The target is a TetR-family transcriptional regulator from Hyphomicrobiales.

Target sequence: MTVQIDTRTRILQAASITFVENGLQSSMATIADKARVAMGSLYHFFPSKEGLILEVCRQIAVTMEHVVVANIDPALPYEERVERYVRAYIEMIWSDATLAALYDYLTNTPAISRVEMLEIFRTVTEHSVAVFKRSDVEEAEAPLSAQLTGSFIRGAIRNTLKRHRATQQPLTEVHVNRIVDMCLRALTV

Starting minibinder: MSDEKLEEIVEKFLRRNLGPFPKVREAFMKEVRKIIKEAGGDSEKAVKEIKELMRENSQNFGSNLEEELEKLEEEVKEEDEKESQ

Here is the predicted structure of the unmutated complex.
Amino acid sequence: MTVQIDTRTRILQAASITFVENGLQSSMATIADKARVAMGSLYHFFPSKEGLILEVCRQIAVTMEHVVVANIDPALPYEERVERYVRAYIEMIWSDATLAALYDYLTNTPAISRVEMLEIFRTVTEHSVAVFKRSDVEEAEAPLSAQLTGSFIRGAIRNTLKRHRATQQPLTEVHVNRIVDMCLRALTV
Amino acid sequence: MSDEKLEEIVEKFLRRNLGPFPKVREAFMKEVRKIIKEAGGDSEKAVKEIKELMRENSQNFGSNLEEELEKLEEEVKEEDEKESQ
């Protein structure tokens, strides 16, 4: 039985799988074949490969907003906000290997407009800033901005989980708790 | 195991394998829920039919689908054994 999915979504999903397996240099023809659409239909929805890549980025940003940030009450104490963020971010990166691989590729490629990337991630970044904004220090006097603090924490988590995934070992609760503890200690130095 | 627990296991499998596309995941879960309900609590029967569903839609998955389906089946067996203890 064939699962029914609208054409635009089929193209995006096929592109994501293709990029993970074959890299961002993958042809539009390969993506069209994976999606089971004609090339004309592919170009109707996505006139360029850059536009297709940017829309995949947008799907990642929406997922991050919904899974990581939207569930964090900004009225919580700082350490509790950060712990919830870190645990949700670990779960998102670990539970979705395709997302993790795409995000790694997209943050390291010169082929994508930095301005468009910043706009796509603007909302999730702004909400993440609220998580990392310290309660006890004015933002102008903090040693590192909340935005850069978030960037530091996310980068450490992504790289750590990327390395652990390569070992093909499970991610245990002990591993998660240790990463969380390391993140919290880093933020209270 | 309960139908809800099996749904949870399958949803995690789909999240690992479909990428960040909630619409695709939910389209699969609609069919998965039908299969689980029709299996009447028989997790082994449900998993066999779920694996066939994924194979019939292999274009939505990576080239490692069969390896992933083996992991899914192992996870279900482990959960059934825990609930029988």

All structures and binding effects described here are computed, and none is measured.

The first design makes the binder substitutions N17→P/S58→T, and predicted binding is far weaker. N17, in helix 1, only grazes target T98, and S58, in helix 3, grazes target K34. The variant cannot be placed reliably on the target. Proline lacks a backbone NH and may distort the helix, though threonine could also contribute.

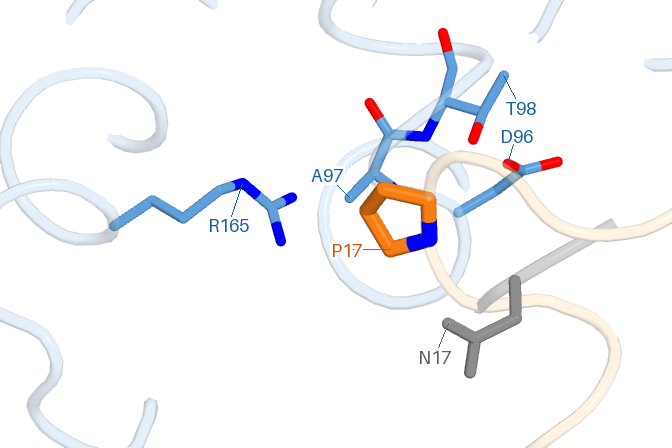
N17→P laid onto the earlier pose near target D96, A97, T98 and R165, with the old side chain gray, the new one orange and target residues blue. Throughout, dashed lines are the polar contacts of just the one model drawn; only those that persist from model to model count as bonds in the text.

With K12→R/K23→Q, predicted binding is improved. In helix 1, K12 has no lasting target contact, while arginine just reaches target S95. In helix 2, K23 skims target D6 and T9, while glutamine settles against T9. A shorter, neutral side chain may suit that threonine, but the substitutions are not tested separately. This design becomes the incumbent.

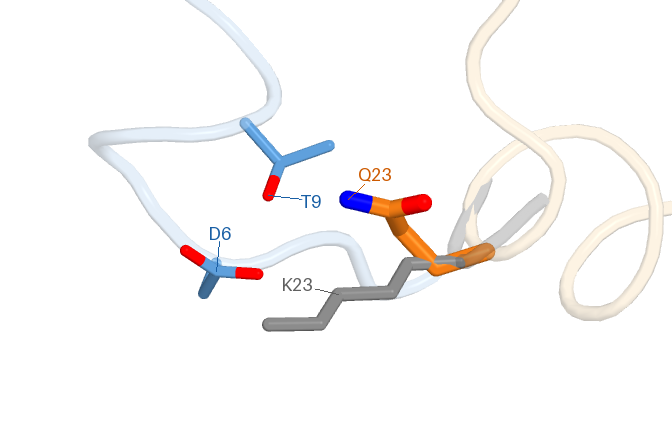
K23→Q beside target D6 and T9.

L18→F/E56→D brings a large predicted loss. In helix 1, L18 makes a backbone hydrogen bond to target T98; phenylalanine instead leans on target Q13, and binder P20 picks up target I60. Position 56, in helix 3, keeps its hydrogen bond to the target M1 backbone. The bulky ring is therefore the likelier cause, perhaps by shifting the following loop.

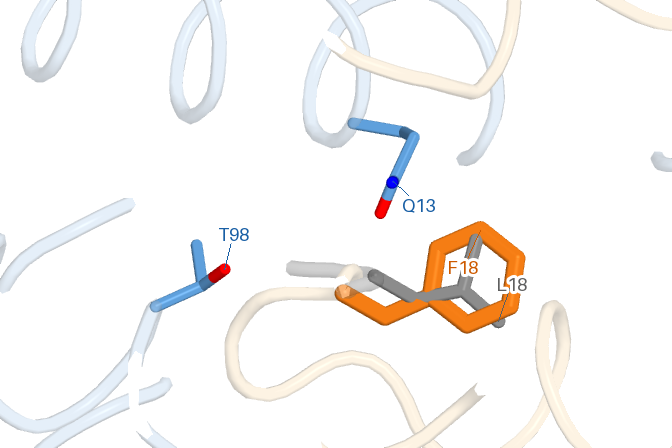
L18→F with target Q13 and T98.

For P20→H/S63→L, both in loops, predicted binding is sharply reduced. P20 rests on target L99 and L102, whereas histidine meets target Q59, I60 and L99. Leucine at 63 keeps the backbone hydrogen bond to target E21 but replaces serine's side-chain bond with packing. Losing either proline's rigid, nonpolar ring or serine's hydroxyl could be costly.

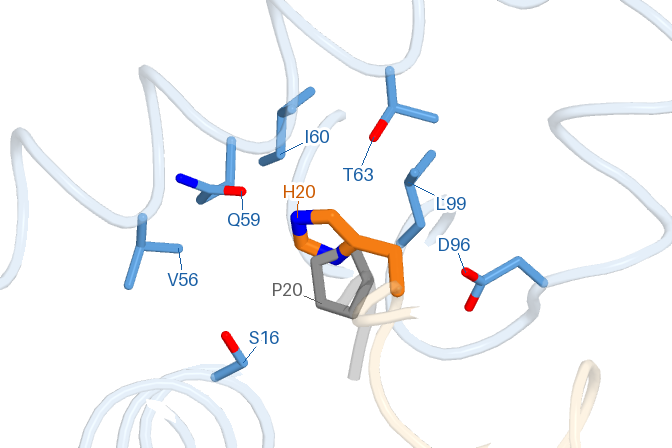
P20→H among target S16, V56, Q59, I60, T63, D96 and L99.

R15→Y, in helix 1, makes predicted binding weaker. Arginine lies against target S95, while tyrosine only brushes S95, D96 and A97. A stiff ring probably follows this surface less well than a long, flexible chain.

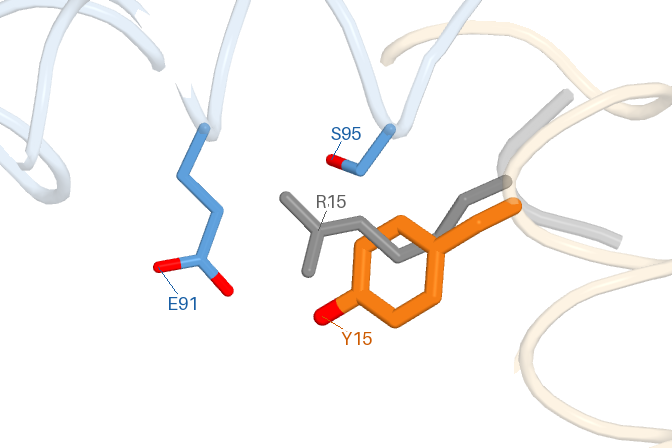
R15→Y near target E91 and S95.

A large predicted loss follows E31→Q in helix 2. Glutamate sits against M1, the first residue of the target's N-terminal tail; glutamine gives up that contact and merely grazes target V3. The two are nearly the same size, so the negative charge may matter, possibly by attracting the target's amino terminus.

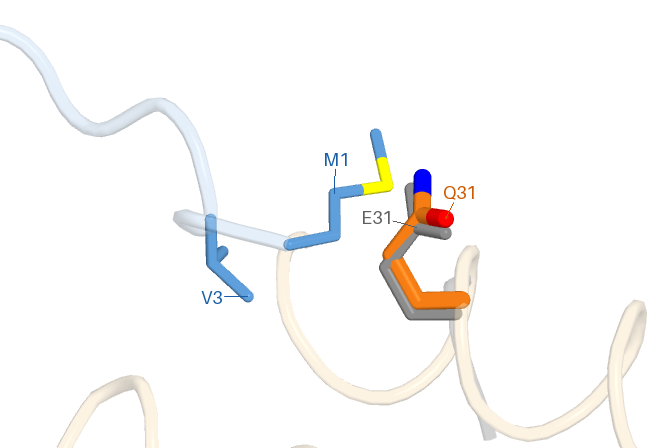
E31→Q with target M1 and V3.

G19→E/Q59→W leaves predicted binding much weaker. The backbone of G19, in the loop after helix 1, hydrogen-bonds to target Q13, and binder Q59, in helix 3, lies along target R36. The variant has no dependable bound structure. Both substitutions add bulk, and replacing glycine also restricts the backbone, so either could be disruptive.

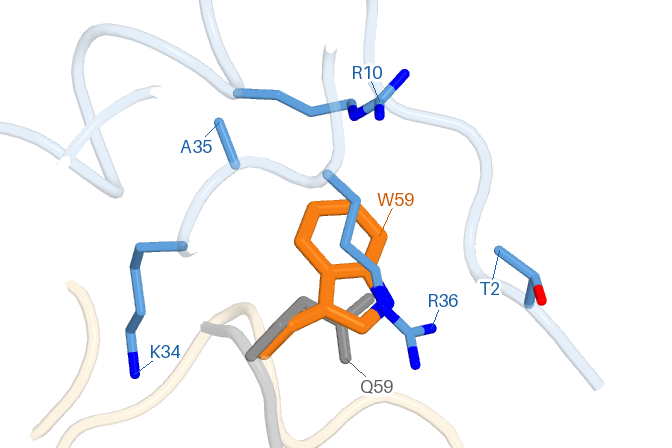
Binder Q59→W near target T2, R10, K34, A35 and R36.

With E31→D, predicted binding is greatly reduced. The incumbent's glutamate reaches target M1, but the aspartate variant finds no convincing placement. Aspartate keeps the charge on a shorter side chain and is less favorable in helices. Taken with the glutamine result, this suggests that both charge and length count.

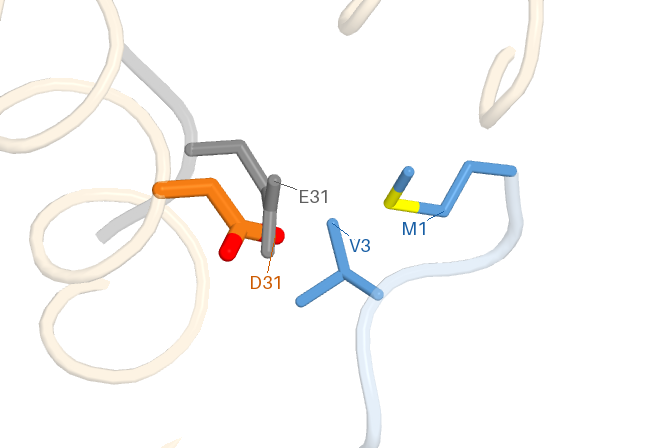
E31→D beside target M1 and V3.

Predicted binding is essentially unchanged by E56→D/N60→Q, both in helix 3. Aspartate retains the hydrogen bond to the target M1 backbone and also nestles against that residue. Glutamine retains the backbone bond from position 60 to target Q13 and reaches target I5. The added contacts bring no net benefit, and the incumbent stays. Aspartate's acceptance here adds to the suspicion of L18→F earlier.

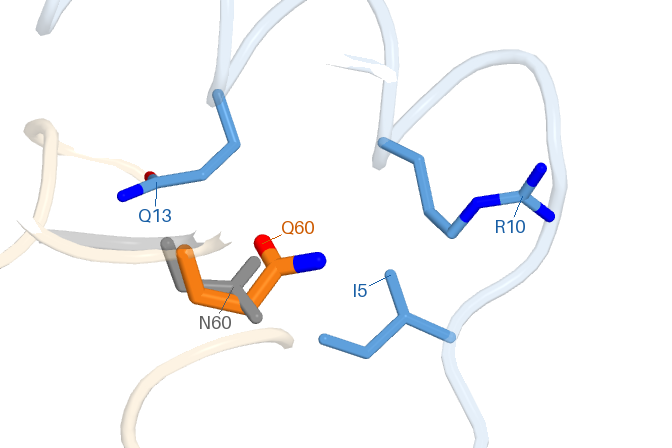
N60→Q with target I5, R10 and Q13.

The loop substitutions G19→L/F21→L give a predicted loss. Leucine at 19 touches target S16 but lacks glycine's backbone bond to target Q13. Leucine at 21 meets the same target residues as phenylalanine: L12, Q13 and Q59. The missing bond or a less complete filling of the phenylalanine site could be responsible.

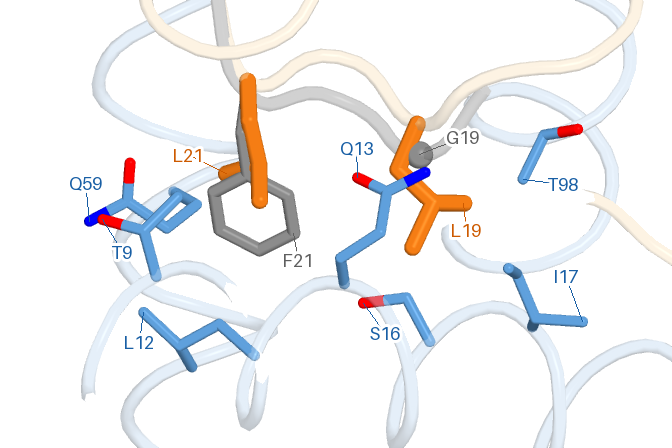
G19→L/F21→L among target T9, L12, Q13, S16, I17, Q59 and T98.

N60→Y makes predicted binding stronger. Tyrosine preserves asparagine's backbone hydrogen bond to target Q13 and spreads its ring across target I5, R10 and Q13. Elsewhere, binder F21 gains contact with target V56, and binder A27 with target I5. Glutamine also reached I5, without a gain in its design, so the advantage probably lies in the broad aromatic face, which suits both isoleucine and arginine. This design is the new incumbent.

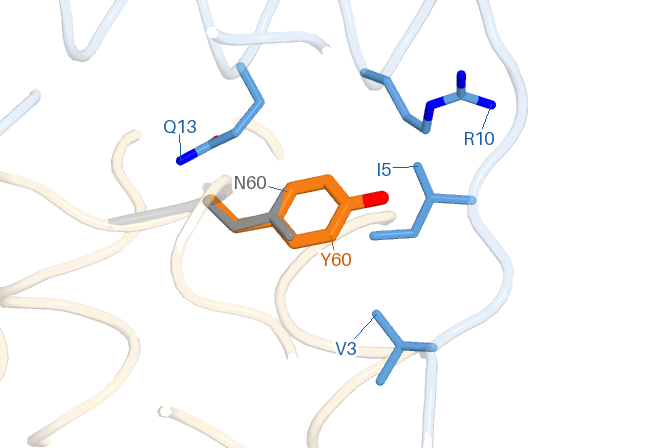
N60→Y with target V3, I5, R10 and Q13.

Predicted binding falls steeply with E31→M/F61→Y. In the incumbent, E31 contacts target M1, and the backbone of loop residue F61 hydrogen-bonds to target K34. The variant yields no trustworthy complex. Methionine removes the charge at 31, consistent with the earlier sensitivity there, although the tyrosine's part is unknown.

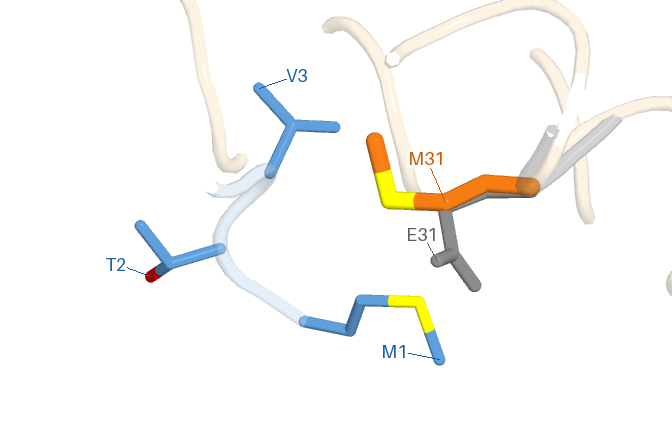
E31→M laid onto the earlier pose near target M1, T2 and V3.

V24→N, in helix 2, produces a large predicted loss. Valine fits against target I5 and Q13; asparagine still touches I5 and forms a hydrogen bond to Q13. However, binder P20 loses its backbone bond and packing with target Q59, and binder F21 trades target V56 for S16. The new polar bond apparently cannot repay the disturbance to the neighboring loop.

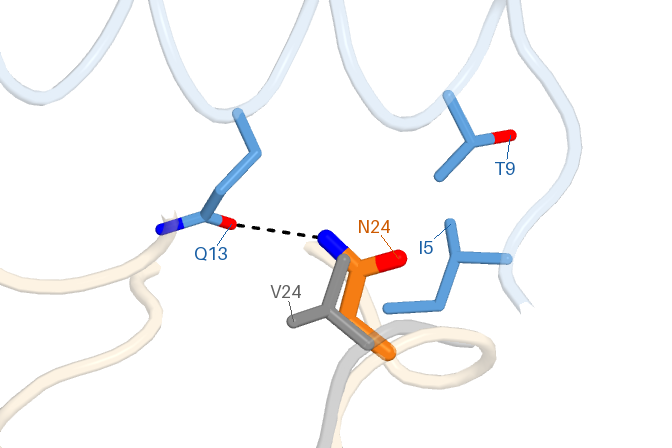
V24→N with target I5, T9 and Q13.

Under V24→L/N57→S, predicted binding is again much weaker. Leucine keeps valine's partners, target I5 and Q13. In helix 3, N57 hydrogen-bonds to the backbone of target M1 and V3 and lies against T2 and V3, while the shorter serine makes only faint contact. Binder F21 also loses target V56, and A27 loses I5. A loosened hold on the tail is a plausible cause, as is crowding by leucine.

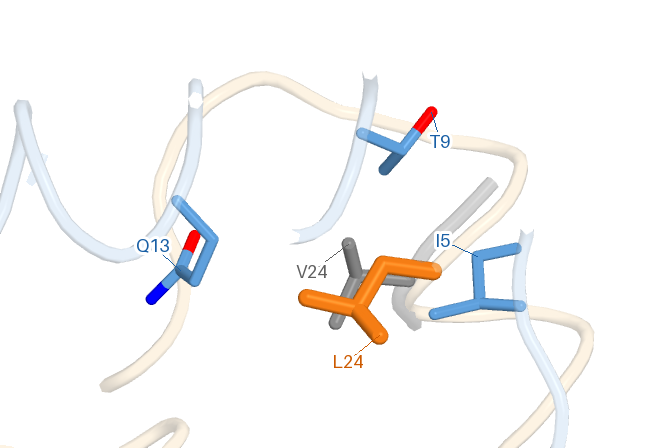
V24→L with target I5, T9 and Q13.

G19→K/F21→Q strongly reduces predicted binding. Glycine here only skims target D96, T98 and L99, whereas lysine stretches over target Q13, S16, I17 and T98, hydrogen-bonding to T98. Glutamine at 21 touches target T9, abandoning phenylalanine's site among target L12, Q13, V56 and Q59, and binder P20 loses its backbone bond to target Q59. Lysine's added contacts probably cannot make up for the displaced loop and missing ring.

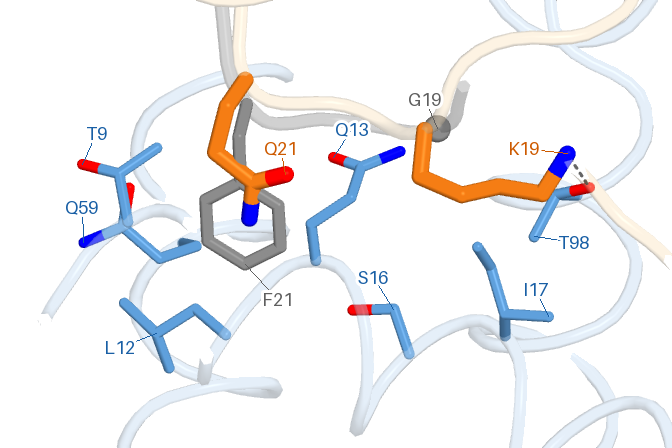
G19→K/F21→Q among target T9, L12, Q13, S16, I17, Q59 and T98.

R15→K/L18→R, both in helix 1, comes with a large predicted loss. Lysine only brushes target S95 and D96, where arginine lay firmly against S95. Position 18 keeps the backbone bond that it makes to target Q13 in this incumbent. These modest contact changes do not explain the size of the loss.

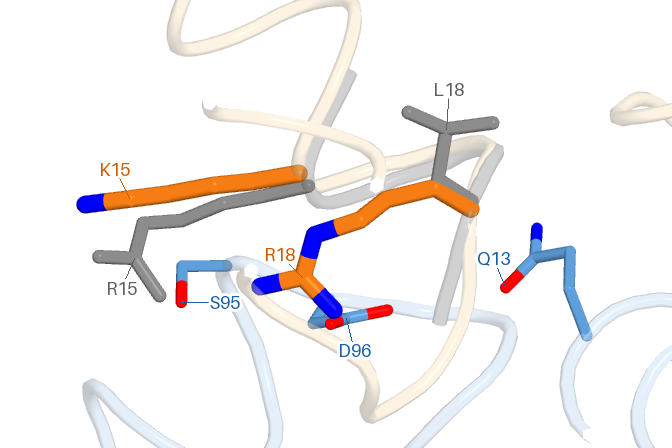
R15→K/L18→R near target Q13, S95 and D96.

The best design overall carries K12→R/K23→Q/N60→Y. Its predicted binding is much stronger than that of the start, and its interface is modelled with confidence.

Final sequence: MSDEKLEEIVERFLRRNLGPFPQVREAFMKEVRKIIKEAGGDSEKAVKEIKELMRENSQYFGSNLEEELEKLEEEVKEEDEKESQ

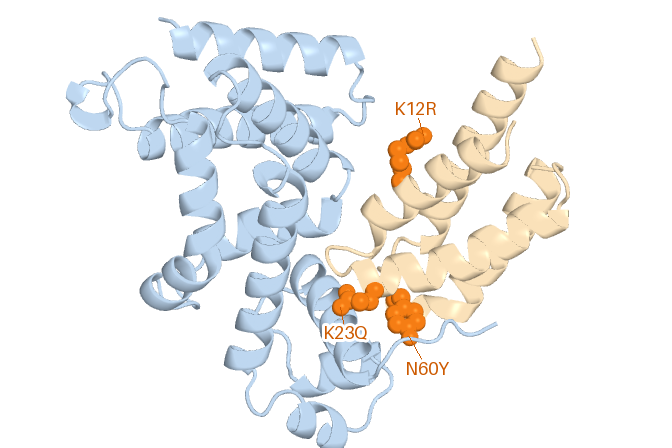
The whole final complex, with the target pale blue, the binder pale orange and side chains that differ from the start as orange spheres.

The predictions favor a binder that holds both the target's helical surface and its N-terminal tail. On the helical surface, they favor a flexible G19, a rigid P20 against target Q59, L99 and L102, and an aromatic F21 among target L12, Q13, V56 and Q59. Around target I5 and Q13, they favor a small hydrophobic V24 and a broad ring at 60, with Y60 the only substitution to give a predicted gain on its own. R12 and Q23 are favored as a pair.

Along the tail, the preference is for glutamate at 31, an acidic residue at 56 and an asparagine at 57 that bonds to the target backbone. At the edges, the favored design keeps binder R15 against target S95, binder Q59 against target R36, and the S63 hydroxyl bonded to target E21.

The predictions disfavor shortening or neutralizing E31, making position 24 polar and putting a ring at 15. Less certainly, since these come from paired substitutions, they disfavor proline at 17, replacing L18 and altering the loop at 19–21. New contacts are not expected to help when they displace those that already seat the binder.